# Mutating a minibinder against Jeotgalibaca acylphosphatase

Target, acylphosphatase from Jeotgalibaca: MKKKMIVVKGRVQGVGFRYVTKQLADELEIKGTVANQDDGSVYIEAQGSDEQMERFITKLKNNPTPFSKVETIDITDSEKLDNFISFKITN

Starting binder: SEEEEIEELAEKELDKKDFKFVLKAKKFYLKGKDGSAKKIKKQLKKIENLVFGSGLDNDVLIYLIGKLWVLLKRKYDKAVAKENQ

Modelled complex:
């Protein structure tokens, strides 16, 4: 399984986005982290099966809270595997 | 009811300050839920303004308010469909 580094831009802070991201990750057995960034974006590191990762990203793109408005998602793959044992909100 | 379940979860999970915001959102929901599309839309905007106008930064709180908004939005869509017949 590869780690994905995901940057979500738009109206994504102060809209419940991190909490729903954790709920989706737990439902889909995605491990990793989510954090608010100082530039207003949300940064996600995620590990999981290719199938569940595709579902996770699709759900994030489709405005997972009624108050969010996702404008862009930038995804970078990493060949490194991390030792994530859960999905956590870090900031 | 779903709105009562949301209130019960909010009371369990949130401190008193944040819980009051859920109660306020519930009042807007109740005021709109049986109204015309126009009346429901007014209350949807009040719930939105509560989230964006109050400086809230607790994701659990905003999520629970969002659930109330979704319940009311469903009633709005039904009212719009009925009025467009």
């Amino acid at each position: 399984m590869k780690k994905k580094m995901i940057v979500v831009k738009g109206r994504v802070q102060g809209v419940g986005f991190r909490y729903v991201t954790k709920q989706l990750a737990d439902e889909l057995e995605i491990k990793g982290t989510v954090a608010n960034q100082d530039d207003g974006s949300v940064y996600i590191e995620a590990q999981g099966s290719d199938e569940q990762m595709e579902r996770f990203i699709t759900k994030l793109k489709n405005n997972p809270t009624p108050f969010s408005k996702v404008e862009t998602i930038d995804i970078t793959d990493s060949e490194k595997l991390d030792n994530f044992i859960s999905f956590k909100i870090t900031n | 009811s779903e709105e009562e379940e949301i209130e019960e979860l909010a009371e369990k999970e949130l401190d008193k300050k944040d819980f009051k915001f859920v109660l306020k959102a519930k009042k807007f929901y109740l005021k709109g839920k049986d109204g015309s599309a126009k009346k429901i839309k007014k209350q949807l905007k009040k719930i939105e303004n509560l989230v964006f106008g109050s400086g809230l930064d607790n994701d659990v709180l905003i999520y629970l308010i969002g659930k109330l908004w979704v319940l009311l939005k469903r009633k709005y869509d039904k009212a719009v469909a009925k009025e467009n017949q």

All structures and outcomes here are model-based predictions, and none has been tested experimentally.

## 1. Binder position 52

The starting design is the first reference. Its Phe52, in helix 3, packs against target Arg11, Val15 and Phe67. With aspartate in place of Phe52, does predicted binding drop?

Result: Yes, it drops, and no reliable pose emerges. A short, charged side chain probably cannot replace the ring's nonpolar contacts. The reference stands.

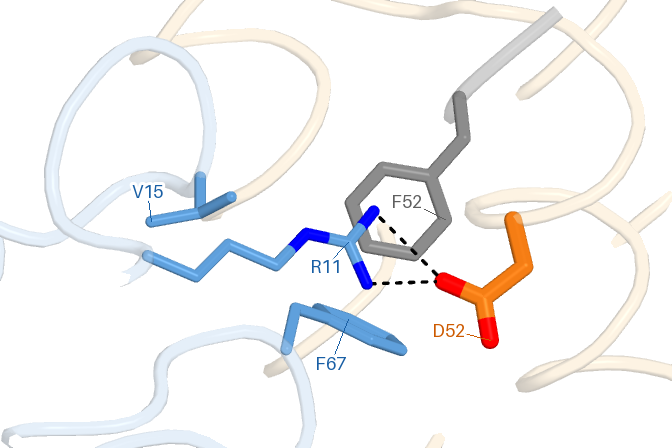
Aspartate in place of Phe52 near target Arg11, Val15 and Phe67, with the old side chain gray, the new one orange and target residues blue. In every panel, a dashed line is a polar contact in that particular model; only those that persist from model to model count as bonds in the text.

## 2. Binder positions 39 and 70

Lys39 makes no steady target contact, while Val70, in helix 4, rests on target Pro66. Do isoleucine in place of Lys39 and alanine in place of Val70 strengthen binding?

Result: No, predicted binding stays about the same, so neither is kept. Ile39 makes no steady contact, and Ala70 still reaches Pro66, although binder Ile62 loses target Phe67. A small side chain seems sufficient at 70.

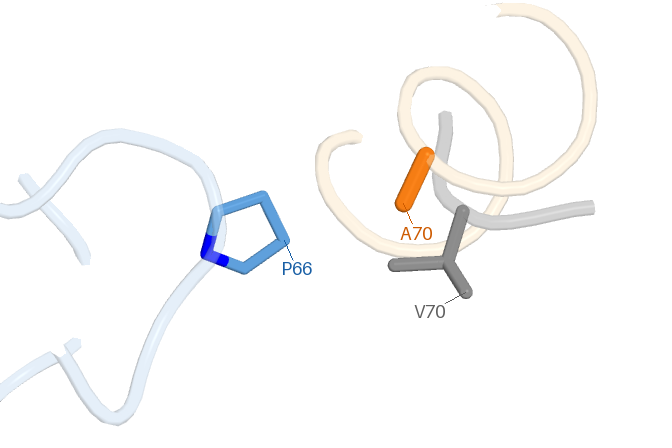
Alanine in place of Val70, beside target Pro66.

## 3. Binder position 57

Asp57, in a loop, only grazes target Arg18. Would you regret ordering a variant with tryptophan in place of Asp57?

Result: Probably; predicted binding gets worse, with no dependable pose, and the mutation is dropped. So slight a contact hardly explains this, though the loop may need aspartate to hold its shape.

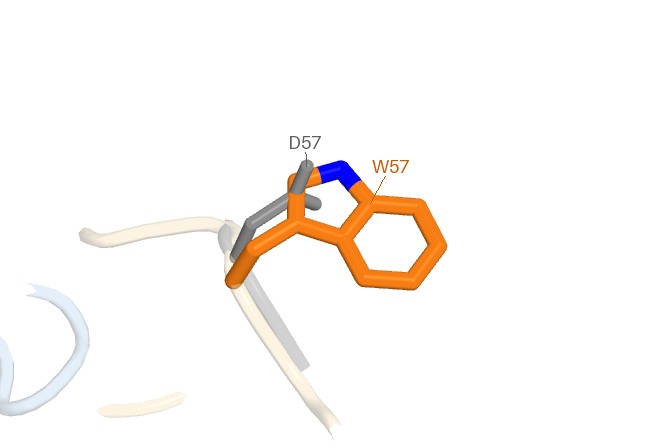
Tryptophan in place of Asp57, with no target residue close enough to draw.

## 4. Binder position 70

Val70 touches target Pro66. Would a variant with glutamate in place of Val70 outcompete the reference?

Result: Plausibly not; the predictions are evenly matched, and valine stays. Glu70 also packs against Pro66, suggesting an interface edge where a charge can remain in water.

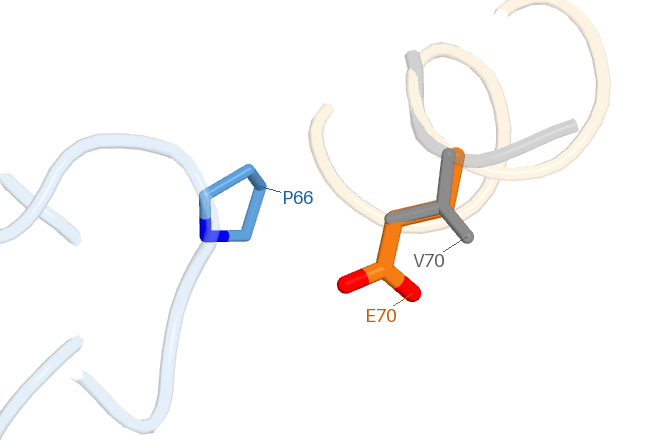
Glutamate in place of Val70, beside target Pro66.

## 5. Binder position 66

Gly66, in helix 4, scarcely reaches target Pro66 and Phe67. With glutamate in place of Gly66, is the binder predicted to bind more strongly?

Result: Yes, it appears to, and this variant becomes the reference. Glu66 packs against both residues. Binder Glu48 takes up a contact with Phe67 as Ile62 loses one, and binder Asp59 gains a hydrogen bond to target Arg18's backbone. Glutamate's methylene groups probably fill space that glycine leaves empty, and replacing glycine may also steady the helix.

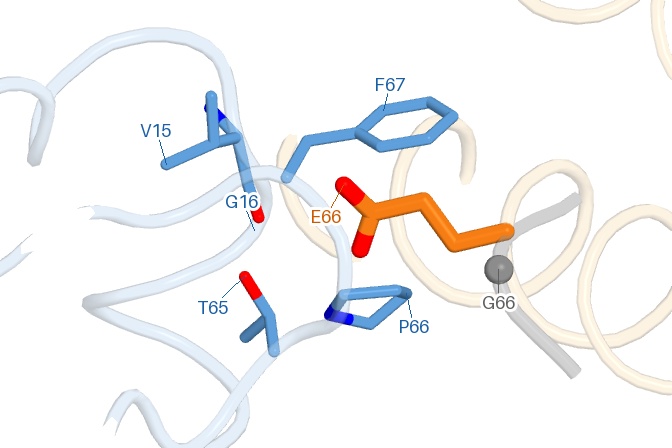
Glutamate in place of Gly66, near target Val15, Pro66 and Phe67.

## 6. Binder positions 51 and 59

Val51, in helix 3, touches target Phe67. Asp59, in helix 4, lies against target Gly16 and Arg18, forms a salt bridge with Arg18, and hydrogen-bonds to the backbone of Arg18 and Tyr19. With threonine in place of Val51 and glutamine in place of Asp59, would binding remain the same?

Result: No, it is predicted to fall sharply, with no reliable pose. Both mutations are discarded. Glutamine removes the salt bridge's negative charge and threonine makes a nonpolar contact more polar; either could be responsible.

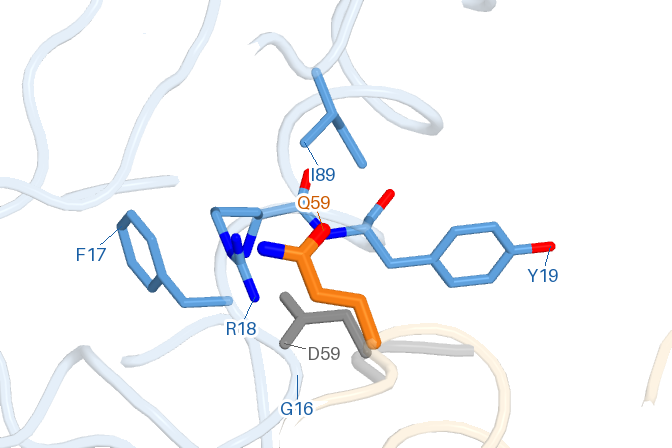
Glutamine in place of Asp59, laid onto the earlier design's pose, near target Gly16, Phe17, Arg18 and Tyr19.

## 7. Binder positions 63 and 66

Tyr63, in helix 4, packs against target Tyr19, Val20 and Gln23, and Glu66 against target Pro66 and Phe67. With asparagine in place of Tyr63 and isoleucine in place of Glu66, does predicted binding drop?

Result: Yes, steeply, and the binder finds no convincing pose. Asparagine probably covers too little of the surface under tyrosine's ring, although isoleucine may contribute. The reference stands.

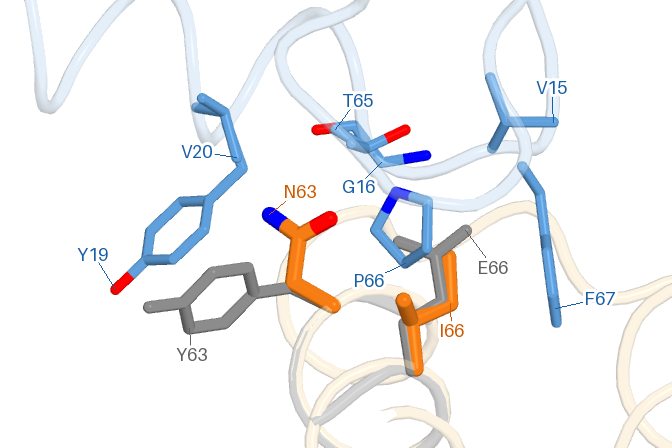
Asparagine in place of Tyr63 and isoleucine in place of Glu66, laid onto the earlier design's pose, near target Tyr19, Val20, Pro66 and Phe67.

## 8. Binder positions 63 and 66

Tyr63 again starts against the target's helix, and Glu66 against its Pro66–Phe67 loop. Do threonine in place of Tyr63 and leucine in place of Glu66 strengthen binding?

Result: No, predicted binding gets much weaker, with no settled pose, so neither is kept. Leucine might seem suited to proline and phenylalanine, but any benefit could be masked by losing the ring at 63.

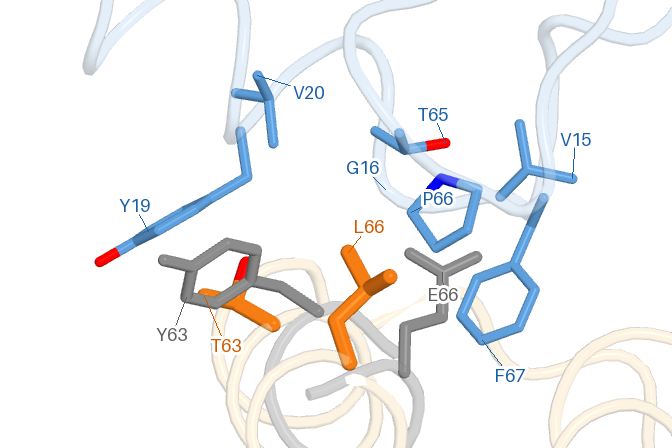
Threonine in place of Tyr63 and leucine in place of Glu66, near target Tyr19, Val20, Pro66 and Phe67.

## 9. Binder positions 63 and 66

From those same contacts, would you regret ordering glutamate in place of Tyr63 together with aspartate in place of Glu66?

Result: Probably; predicted binding is far worse, the pose is uncertain, and the reference stays. Keeping an acid at 66 is not enough. All three double variants lose Tyr63, making it a likely common cause, but all lose Glu66 too.

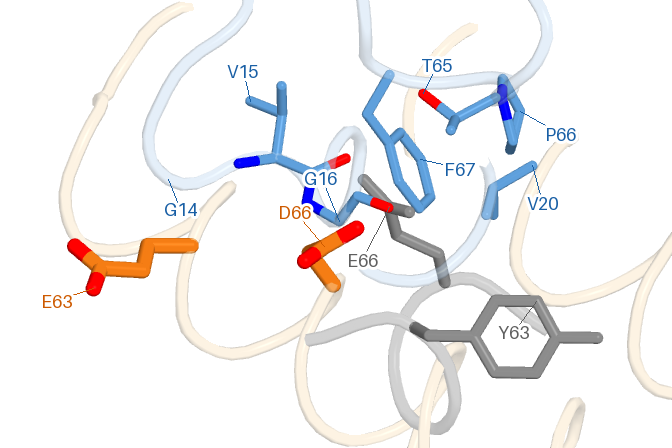
Glutamate in place of Tyr63 and aspartate in place of Glu66, near target Val20, Pro66 and Phe67.

## 10. Binder positions 13 and 51

Glu13, in helix 1, has no steady target contact, while Val51 touches target Phe67. Would a variant with lysine in place of Glu13 and isoleucine in place of Val51 outcompete the reference?

Result: Yes, the prediction suggests it would, and both mutations carry forward. Lys13 brushes target Tyr19, Ile51 keeps the Phe67 contact, and binder Asp59 adds a hydrogen bond to target Phe17's backbone. Isoleucine's extra carbon may improve the fit, but the two effects cannot be separated.

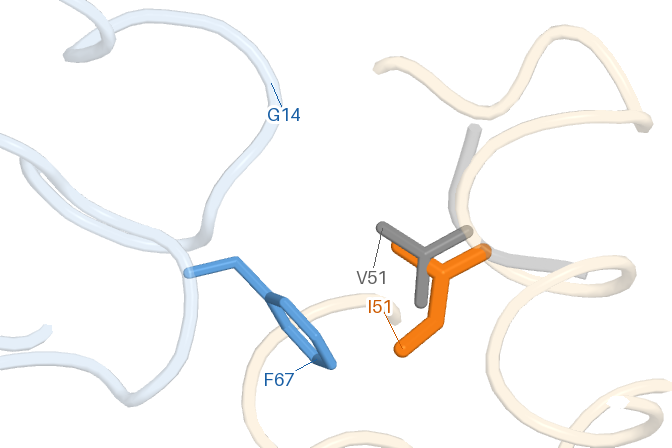
Isoleucine in place of Val51, near target Gly14 and Phe67.

## 11. Binder position 59

Asp59 now hydrogen-bonds to the backbone of target Phe17, Arg18 and Tyr19, alongside its Gly16 contact and Arg18 salt bridge. With tyrosine in place of Asp59, is the binder predicted to bind more strongly?

Result: No, it appears to bind far more weakly, so aspartate stays. Tyr59 packs against target Tyr19 and Ile89, but the hydrogen bonds and salt bridge disappear. This site probably needs a compact carboxylate to accept bonds from backbone NH groups, which also fits the glutamine variant.

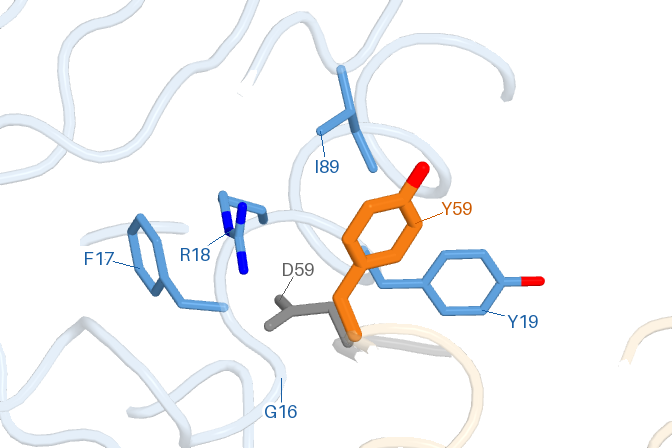
Tyrosine in place of Asp59, near target Phe17, Arg18, Tyr19 and Ile89.

## 12. Binder positions 13 and 52

Lys13 grazes target Tyr19, and Phe52 lies against target Arg11 and Phe67. With alanine in place of Lys13 and arginine in place of Phe52, would binding remain the same?

Result: No, it is expected to decrease greatly, and no reliable pose forms. Neither mutation is kept. Arginine trades a nonpolar ring for a positive charge near Arg11, making it the likelier cause, though alanine is not tested alone.

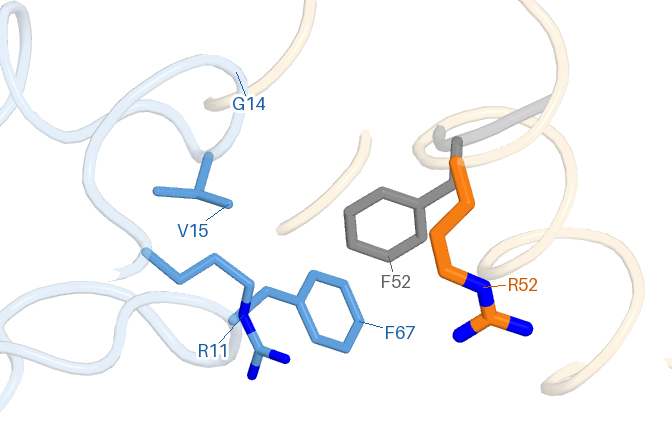
Arginine in place of Phe52, near target Arg11, Val15 and Phe67.

## 13. Binder position 52

Phe52 still meets target Arg11 and Phe67. With tryptophan in place of Phe52, does predicted binding drop?

Result: Yes, sharply, leaving no trustworthy pose. Being aromatic is apparently not enough, and the larger double ring may not fit. Phenylalanine stays.

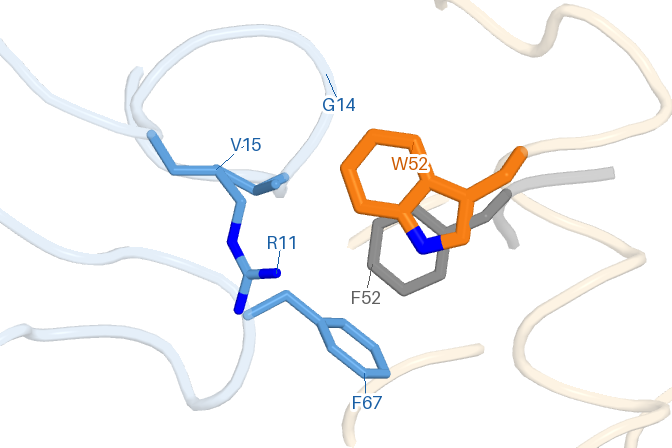
Tryptophan in place of Phe52, near target Arg11, Val15 and Phe67.

## 14. Binder positions 68 and 78

Leu68 and Lys78, both in helix 4, make no steady target contact. Do phenylalanine in place of Leu68 and alanine in place of Lys78 strengthen binding?

Result: Yes, predicted binding strengthens, and this variant becomes the reference. Neither new residue steadily touches the target, so contacts do not explain the gain. The pair may stabilize the binder's own fold.

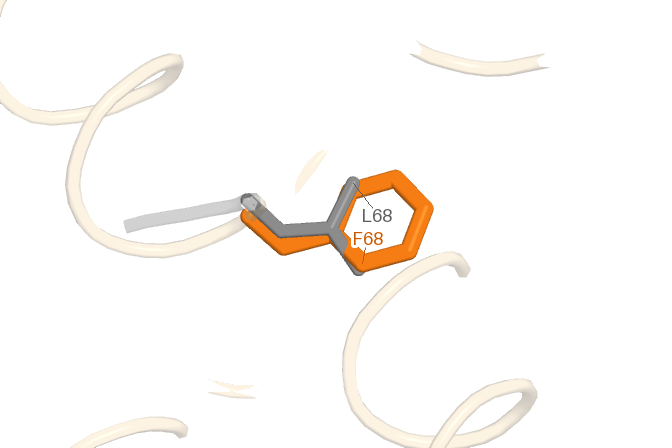
Phenylalanine in place of Leu68, with no target residue close enough to draw.

## 15. Binder positions 52 and 78

In this reference, Phe52 packs against target Val15 and Phe67, while Ala78 has no steady contact. Would you regret ordering leucine in place of Phe52 with lysine in place of Ala78?

Result: Probably; predicted binding gets worse, and both are discarded. Leu52 keeps Phe67 but loses Val15, binder Val70 loses target Pro66, and Lys78 makes no steady contact. Leucine may underfill the site, though restoring lysine could also undo part of the preceding gain.

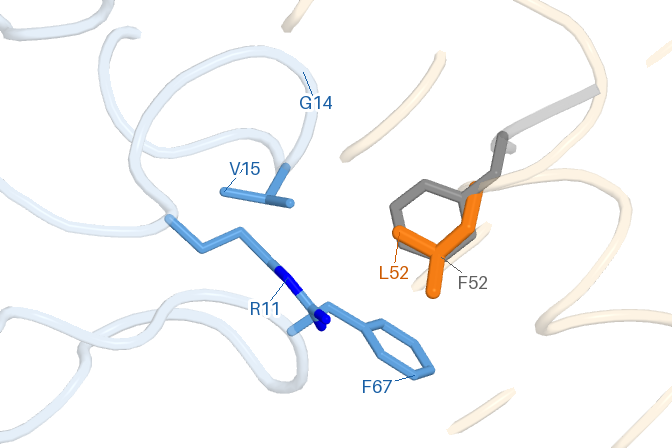
Leucine in place of Phe52, near target Arg11, Val15 and Phe67.

## 16. Binder positions 40 and 64

Neither Ile40, in helix 3, nor Leu64, in helix 4, steadily touches the target. Would a variant with alanine in place of Ile40 and phenylalanine in place of Leu64 outcompete the reference?

Result: Yes, the prediction favors it, and both mutations are kept. Neither adds a steady contact, and binder Asp59 even loses its hydrogen bond to target Tyr19's backbone. The contacts leave the gain unexplained; repacking within the binder is one possibility.

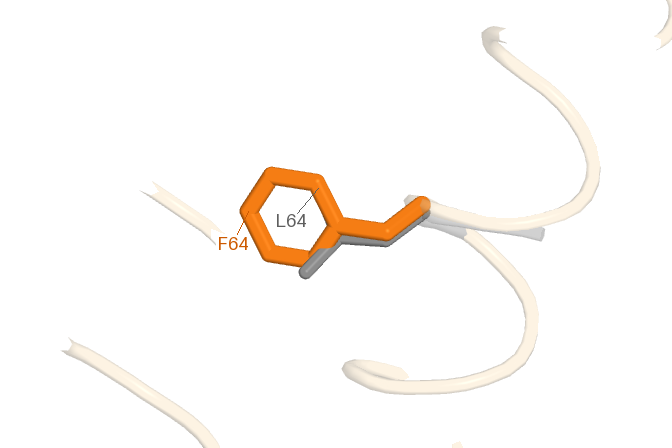
Phenylalanine in place of Leu64, with no target residue close enough to draw.

## What the predictions favor

The best design is this last variant, predicted to bind far better than the start, with a confidently modelled interface. It carries Lys13, Ala40, Ile51, Phe64, Glu66, Phe68 and Ala78.

Final binder: SEEEEIEELAEKKLDKKDFKFVLKAKKFYLKGKDGSAKKAKKQLKKIENLIFGSGLDNDVLIYFIEKFWVLLKRKYDAAVAKENQ

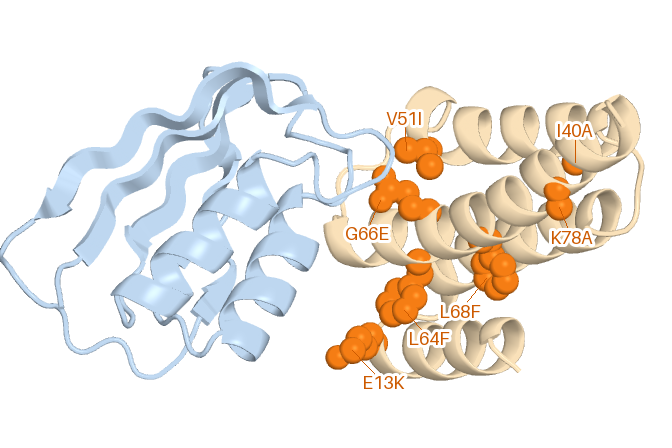
The whole final complex, with the target pale blue, the binder pale orange and side chains that differ from the start as orange spheres.

The predictions favor a short acid at binder position 59, where aspartate pairs with target Arg18 and hydrogen-bonds to the backbone of Phe17 and Arg18. Nearby, binder Asp57 makes a backbone hydrogen bond to Arg18, and Ile62 covers target Gly14 to Gly16. Binder Val60 and Tyr63 meet target Tyr19, with Tyr63 extending to Val20 and Gln23; a large ring seems to suit position 63.

Target Phe67 appears to want close packing, supplied by binder Glu48, Ile51, Phe52, Glu66 and Trp69, the last two also covering target Pro66. Phenylalanine fares best at 52, and glutamate beats glycine at 66. Position 70 tolerates valine, alanine or glutamate, and mutations away from the interface can help.

The predictions argue against charge or a change of size at 52, bulk at 57, and removing the acid at 59. Smaller polar residues at 63 also look risky, though they are only tried alongside mutations at 66.